Side-chain replacements in a nanobody against a HAD-superfamily hydrolase

The starting design is a nanobody of 120 residues, modelled with its three CDR loops and part of its framework against a largely helical face of the target. That target is a HAD-superfamily hydrolase (subfamily IA, variant 3) from Candidatus Giovannonibacteria, and the sequence used may be one domain of it. All structures here are computed, and the effect of each change is judged from a model's score for the predicted interface, with nothing measured.

Target sequence: MIKTILLDAGGVLYLNNGGKGYVNPPLLRFIQKNQDRYIFGVISMTQYDLENILAQDNIRQLFDIVLTTGKENLDKTNPEIYQLALKQLHSSAEEAIFIDNYEEYVQVAEKAGIKSILYTTFEKLESRLRALGINV

Starting nanobody sequence: QVQLVESGGGLVQPGGSLRLSCAASGFDLRDAVMSWVRQAPGEGFEWVSSISIRGRTLDGDSAKGRFTTSRDDAKNTLYLQMSNLQPEDTGVYYCATIVVSEDYELTQSWGQGTQVTVSS

The predicted pose of the binder on its target:
Amino acid sequence: MIKTILLDAGGVLYLNNGGKGYVNPPLLRFIQKNQDRYIFGVISMTQYDLENILAQDNIRQLFDIVLTTGKENLDKTNPEIYQLALKQLHSSAEEAIFIDNYEEYVQVAEKAGIKSILYTTFEKLESRLRALGINV
Amino acid sequence: QVQLVESGGGLVQPGGSLRLSCAASGFDLRDAVMSWVRQAPGEGFEWVSSISIRGRTLDGDSAKGRFTTSRDDAKNTLYLQMSNLQPEDTGVYYCATIVVSEDYELTQSWGQGTQVTVSS
């Protein structure tokens, strides 16, 4: 049974149209409606203070953890970052999914034992979540 | 229309306590995830604590063990009970929420903030 949903920030939680990024509205709505059902976390490659960015956008409260990989020895090409996230959330790989818009990171998370979804559109994500028994 | 009004800030000595209030109007607090966010002078925003629609609280690192978020459904009011305050807790405290409509329109609501000053 899935209890933990891990998300990329850029290209998933934040979208852009060639300019300033903005919060992905249908994904945000899904997260907000499901706050009491799932644990949400963010894994991002940014060196910026993502905690502050999320607080400024008034969405930090939606996530139990925010992992940034600005440190050189753990990034999304290293399966250990996914195991770290699971450990901090007290979740097993079987209870988690990972969503990222970059195919390489999806494949690494899959090899780490986490069901993973390549993000393209919310409609496609929604279909995949329903197939996993996640209420959308 | 949605309004959030904070109160209860003030000057307190290190180690002291304050209770902040956020009176909400124009919506039911139980229909949104509500949060406390603070901003120290010259700094960015820091998420402090939140309460989910079903009443689950989640605390930021600075709040763990010292601050308690709650709400009074009858008064449509959010609270932050702060204890063991330190100078680092000085700042403007806001209650805030973000709502996504069925048409996927994002609306952020922030109060005006209430000043908390911790000094010896």

Numbering runs sequentially along each chain and follows no antibody scheme. The binder's CDR3 lies across the target helix bearing Pro25, Pro26, Leu28, Arg29 and Gln32, while CDR2 reaches the target's Gln35, Asp36 and Asp64. Between them, CDR1 meets the target's Asn58, Gln61 and Leu62. The binder's framework residues Phe45 and Trp47 rest on the target's Ala55, Gln56, Arg60 and Gln61.

Each design makes one replacement in the parent sequence, meaning the best sequence so far, and is compared with it.

Design 1. Changing the binder's Tyr104 to Lys, in CDR3, is predicted to destabilize the complex greatly. The tyrosine packs against the target's Pro25, Pro26 and Arg29, whereas the lysine variant cannot be placed with confidence. An aromatic ring offers a flat surface to prolines and to an arginine side chain. Lysine probably loses that fit, and it also brings a positive charge toward Arg29.

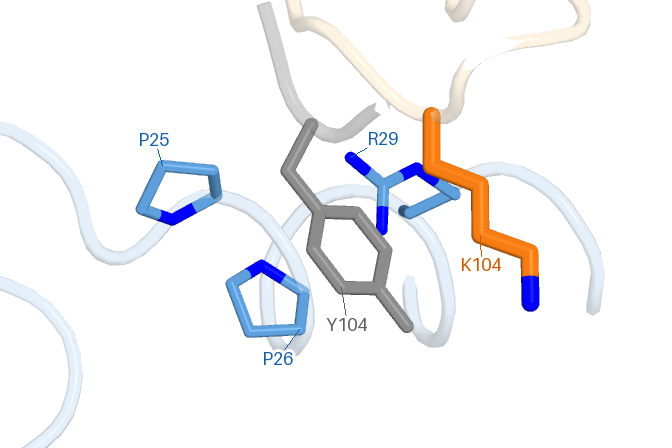
Tyr104 to Lys near the target's Pro25, Pro26 and Arg29, with the old side chain in gray, the new one in orange and target residues in blue. Only one of the repeated predictions is pictured each time, with dashes for its possible hydrogen bonds; the description keeps to bonds found in a majority of the models.

Design 2. With Ser35 to Lys in CDR1, the binder is far inferior by the score. The serine hydrogen-bonds to the target's Asn58 and lies against Gln61. No reliable binding mode emerges with lysine, perhaps because a long, charged chain cannot fit where a small hydroxyl sits close to the target.

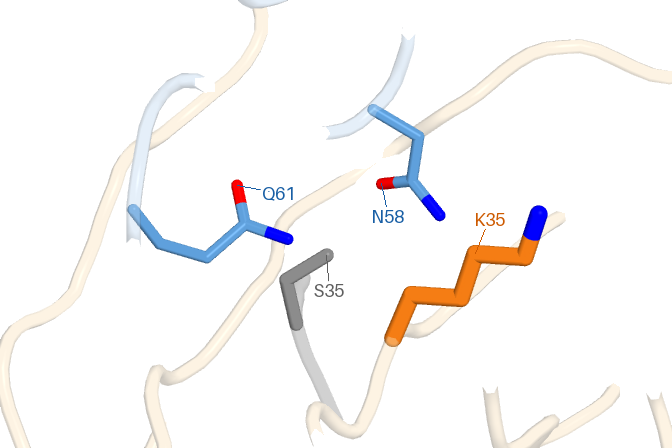
Ser35 to Lys beside the target's Asn58 and Gln61.

Design 3. The CDR2 replacement Ser50 to Pro is predicted to destabilize the complex. Serine touches the target's Gln61, but proline keeps no consistent contact. Elsewhere the binder's Trp47, Ile53 and Arg54 pick up packing with the target's Ala55, Gln35 and Ile39, respectively. Meanwhile the binder's Ser35 loses both its partners, and Phe45 loses its backbone hydrogen bond to the target's Asn52. Proline restricts the backbone and may shift how the nanobody sits, so that the new contacts fail to repay those lost.

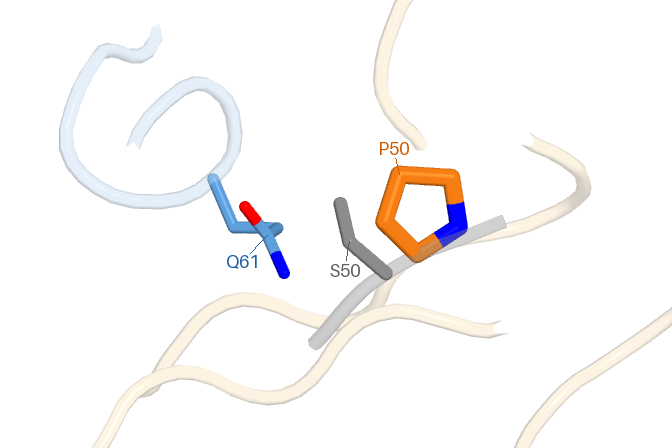
Ser50 to Pro near the target's Gln61, with the old binder laid onto the new pose.

Design 4. Leu58 to Tyr, also in CDR2, gives a far inferior design by the score. The binder's leucine rests against the target's Asp64, and with tyrosine the docking becomes uncertain. Although tyrosine could in principle hydrogen-bond to an aspartate, its larger, rigid ring may not suit the space available.

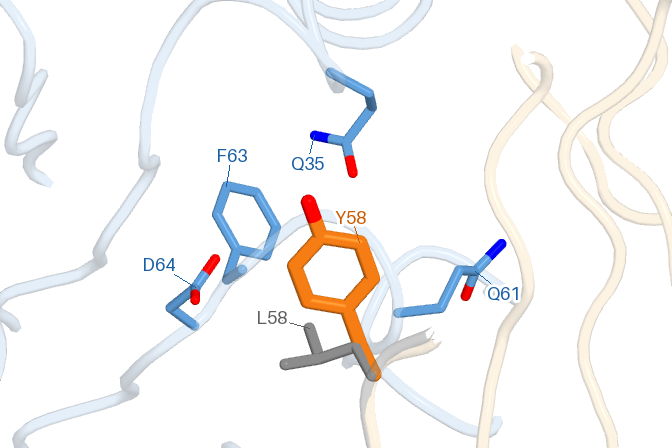
Leu58 to Tyr near the target's Gln35, Gln61, Phe63 and Asp64, with the variant laid onto the earlier design's pose.

Design 5. A large destabilization is predicted for Ile98 to His in CDR3. The isoleucine packs on the target's Leu28 and Ile59, and its backbone hydrogen-bonds to Gln32. Histidine leaves the model without a dependable arrangement of the two proteins. A flat, polar ring is probably a poor substitute for a branched hydrocarbon against two aliphatic side chains.

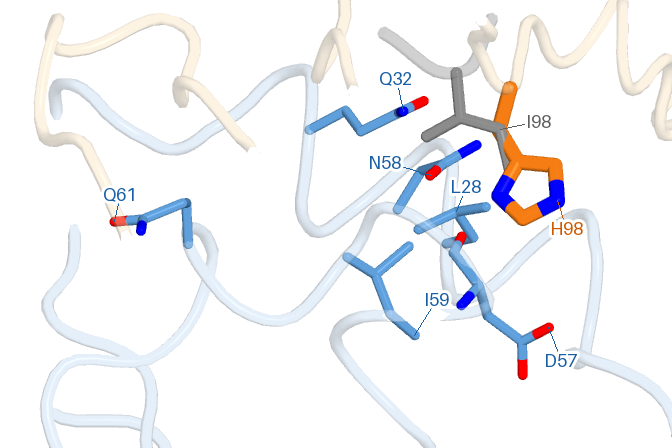
Ile98 to His among the target's Leu28, Gln32, Asp57, Asn58, Ile59 and Gln61.

Design 6. Replacing Ser101 with Gln in CDR3 leaves the binder far below the parent sequence by the score. Ser101 makes a backbone hydrogen bond to the target's Arg29, and the glutamine variant has no well-defined placement. Glutamine could make the same backbone bond, so the contacts do not explain the result. The small serine may help the loop hold its shape.

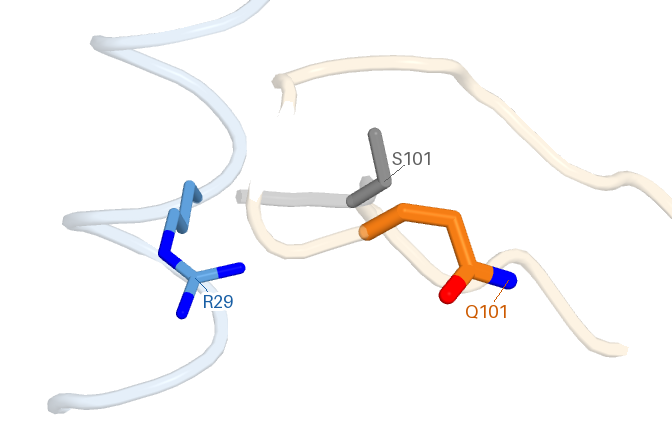
Ser101 to Gln next to the target's Arg29.

Design 7. Ser52 to Asn, in CDR2, is predicted to destabilize the complex severely. The binder's serine hydrogen-bonds to the target's Asp36, while the asparagine variant yields no trustworthy pose. Both side chains can donate a hydrogen bond, but the amide is bulkier and holds its donor farther out, which may crowd the loop.

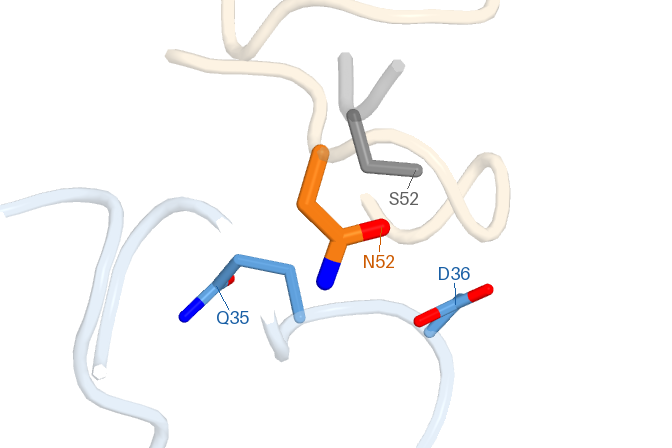
Ser52 to Asn near the target's Gln35 and Asp36.

Design 8. By the score, Val33 to Leu in CDR1 is far inferior to the parent sequence. Valine packs against the target's Leu62, and with leucine the position of the binder is unresolved. Since both residues are hydrophobic, the likely difficulty is the extra length or different branching of leucine.

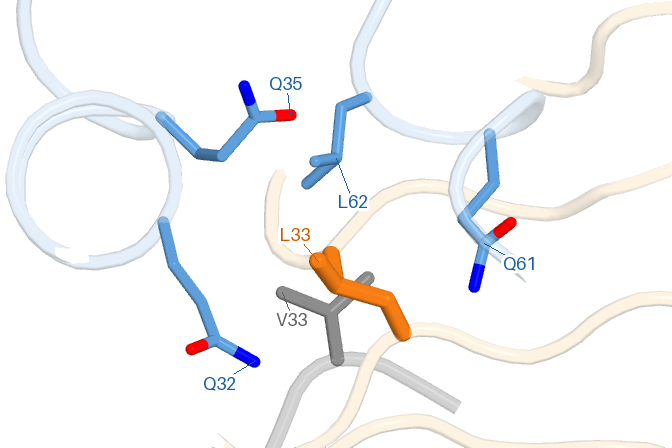
Val33 to Leu near the target's Gln32, Gln35, Gln61 and Leu62.

Design 9. Changing Arg56 to Leu in CDR2 is predicted to destabilize the complex. The arginine forms a salt bridge with the target's Asp64 and a hydrogen bond to the backbone of Gln35, whereas leucine only grazes Asp36. The binder's Arg54 also loses its backbone hydrogen bond to Asp36. There are gains in CDR3, where Ile98 meets the target's Asn58 and Glu102 packs and forms a salt bridge with Arg29. These apparently do not make up for removing a long, positive side chain from an acidic patch.

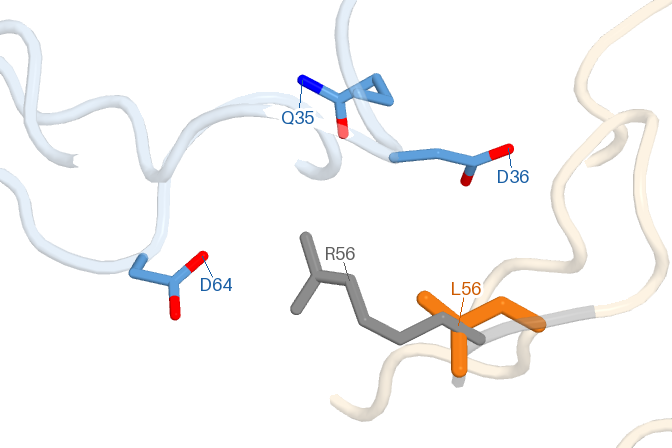
Arg56 to Leu near the target's Gln35, Asp36 and Asp64.

Design 10. Gln108 to Ala, late in CDR3, is far inferior by the score. Glutamine lies against the target's Asp57 and hydrogen-bonds to its backbone. The alanine variant finds no convincing orientation, plausibly because a methyl group can neither reach as far nor supply the bond.

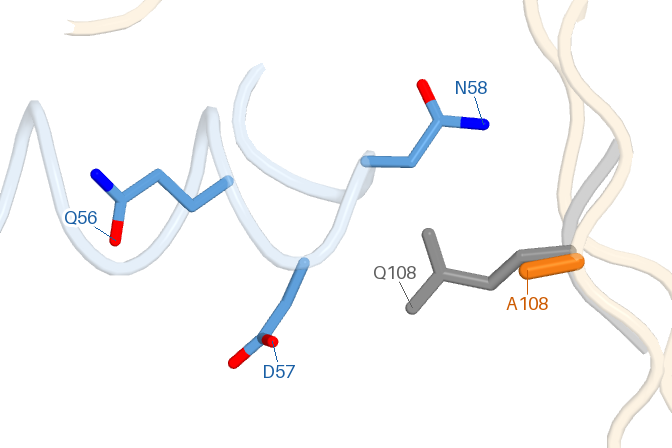
Gln108 to Ala near the target's Gln56, Asp57 and Asn58.

Design 11. The CDR2 replacement Arg56 to Asn is predicted to destabilize the complex greatly. In place of the arginine's links to the target's Gln35 and Asp64, there is no confidently modelled interface. Taken with leucine, this suggests that the position needs reach and positive charge, and that polarity alone is insufficient. The contacts do not show why asparagine fares worse than leucine.

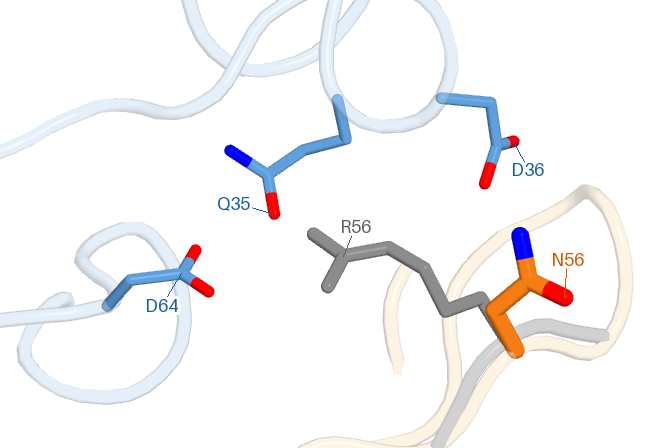
Arg56 to Asn near the target's Gln35, Asp36 and Asp64, with the variant laid onto the earlier design's pose.

Design 12. With Ile98 to Pro in CDR3, the score falls far short of the parent sequence. Isoleucine supplies packing on the target's Leu28 and Ile59 and a backbone bond to Gln32, but the proline variant does not dock reliably. Proline is nonpolar, yet it is shorter, constrains the loop and lacks a backbone NH. Along with histidine, it points to a need for an extended aliphatic side chain here.

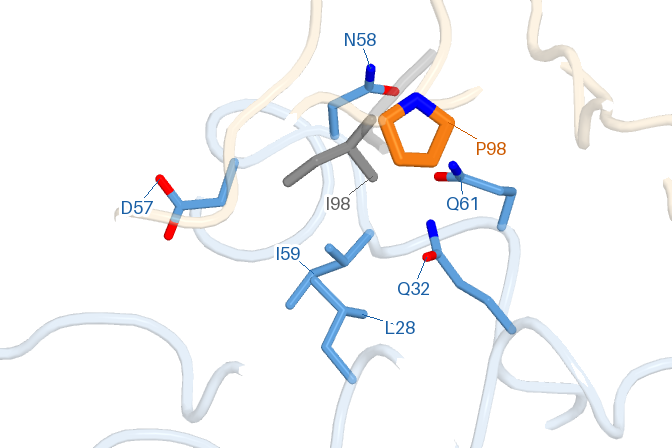
Ile98 to Pro among the target's Leu28, Gln32, Asp57, Asn58, Ile59 and Gln61, with the variant laid onto the earlier design's pose.

Design 13. Ser50 to Thr in CDR2 is predicted to destabilize the complex by a wide margin. The serine sits against the target's Gln61, and adding just a methyl group leaves the binding mode uncertain. Threonine and proline both add bulk near the backbone, so the site may be tight, though the contacts do not explain why threonine costs more. The starting design is still the parent sequence.

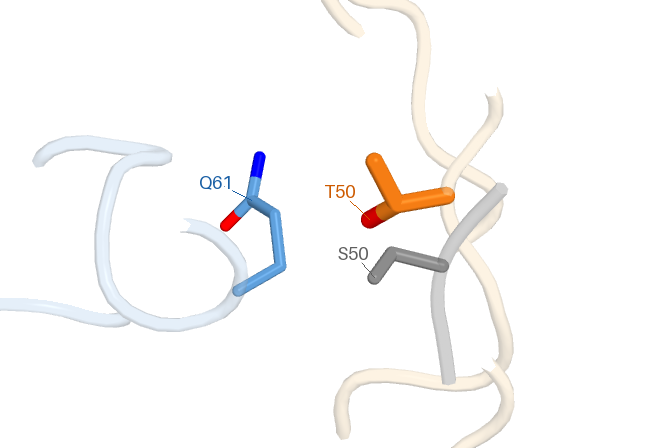
Ser50 to Thr beside the target's Gln61.

Design 14. Gln108 to Asn in CDR3 is predicted to stabilize the complex. Where glutamine packs and hydrogen-bonds at the target's Asp57, asparagine only brushes Gln56, Asp57 and Asn58. Nearby, the binder's Leu106 gains packing on the target's Val23, and Trp110 on Gln56. The binder's Ser35 no longer packs on Gln61, and both Ser52 and the Arg54 backbone lose hydrogen bonds to the target's Asp36. One reading is that the shorter amide lets this end of CDR3 settle closer while keeping a polar group that alanine lacks. This design becomes the parent sequence.

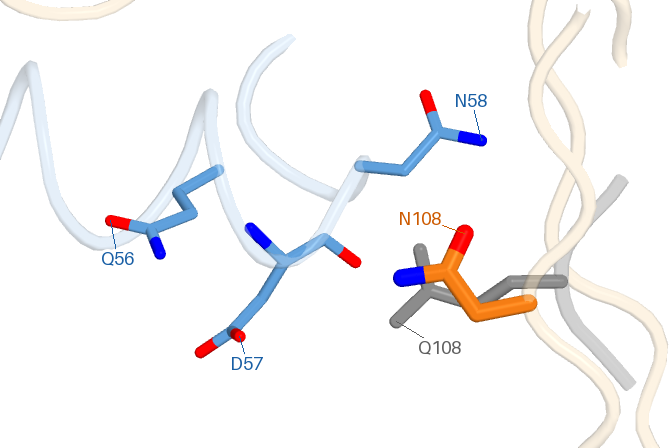
Gln108 to Asn near the target's Gln56, Asp57 and Asn58.

Design 15. Arg54 to Ser in CDR2, made with Asn108 in place, is superior by the score. Arginine packs on the target's Asp36 and forms a salt bridge with it, while serine makes a hydrogen bond to the same residue. In this design the binder's Arg56 forms a salt bridge with Asp36, so the small serine may leave room for its neighbor to supply the charge. The replacement is kept.

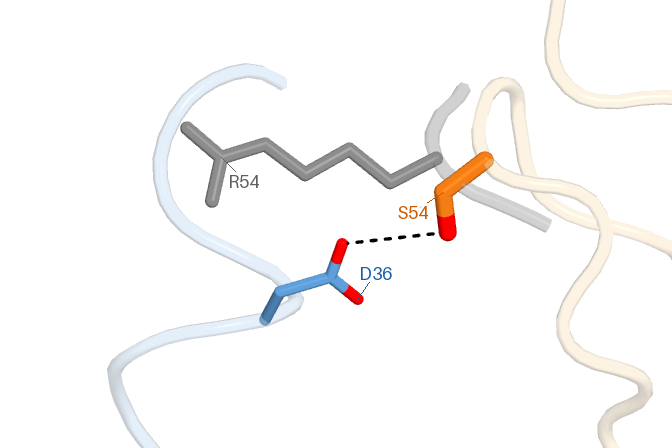
Arg54 to Ser next to the target's Asp36.

The best design overall carries Gln108 to Asn and Arg54 to Ser. It is far superior to the starting design by the score, although its predicted interface is only moderately confident and whether it binds is unknown.

Final nanobody sequence: QVQLVESGGGLVQPGGSLRLSCAASGFDLRDAVMSWVRQAPGEGFEWVSSISISGRTLDGDSAKGRFTTSRDDAKNTLYLQMSNLQPEDTGVYYCATIVVSEDYELTNSWGQGTQVTVSS

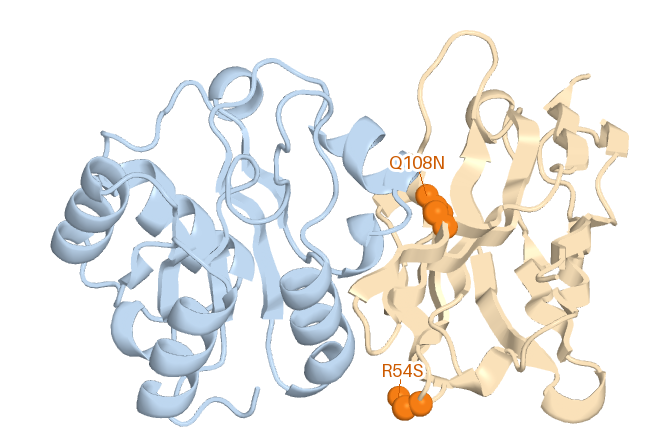
The whole final complex, with the target in pale blue, the binder in pale orange and the side chains that differ from the start as orange spheres.

The predictions favor a binder that covers the target's Pro25, Pro26, Leu28, Arg29 and Ile59 with nonpolar CDR3 side chains: aliphatic Ile98, Val100 and Leu106, and aromatic Tyr104. The backbone of this loop adds hydrogen bonds to the target's Arg29 and Gln32. At binder position 108 they favor a short amide, which in the final model hydrogen-bonds to the target's Asn58 and the backbone of Gln56. Near the target's Asp36, they favor a small hydroxyl at binder position 54 together with arginine at 56. The framework aromatics Phe45, Trp47 and Trp110 cover the target's Ala55, Gln56, Arg60 and Gln61, though none was varied.

The predictions disfavor added bulk at the binder's Val33, Ser35, Ser50, Ser52, Leu58 and Ser101, although most of these positions were tested only once and all in the starting design. They also argue against histidine or proline at binder position 98, lysine at 104, alanine at 108, and a shorter, uncharged side chain at 56.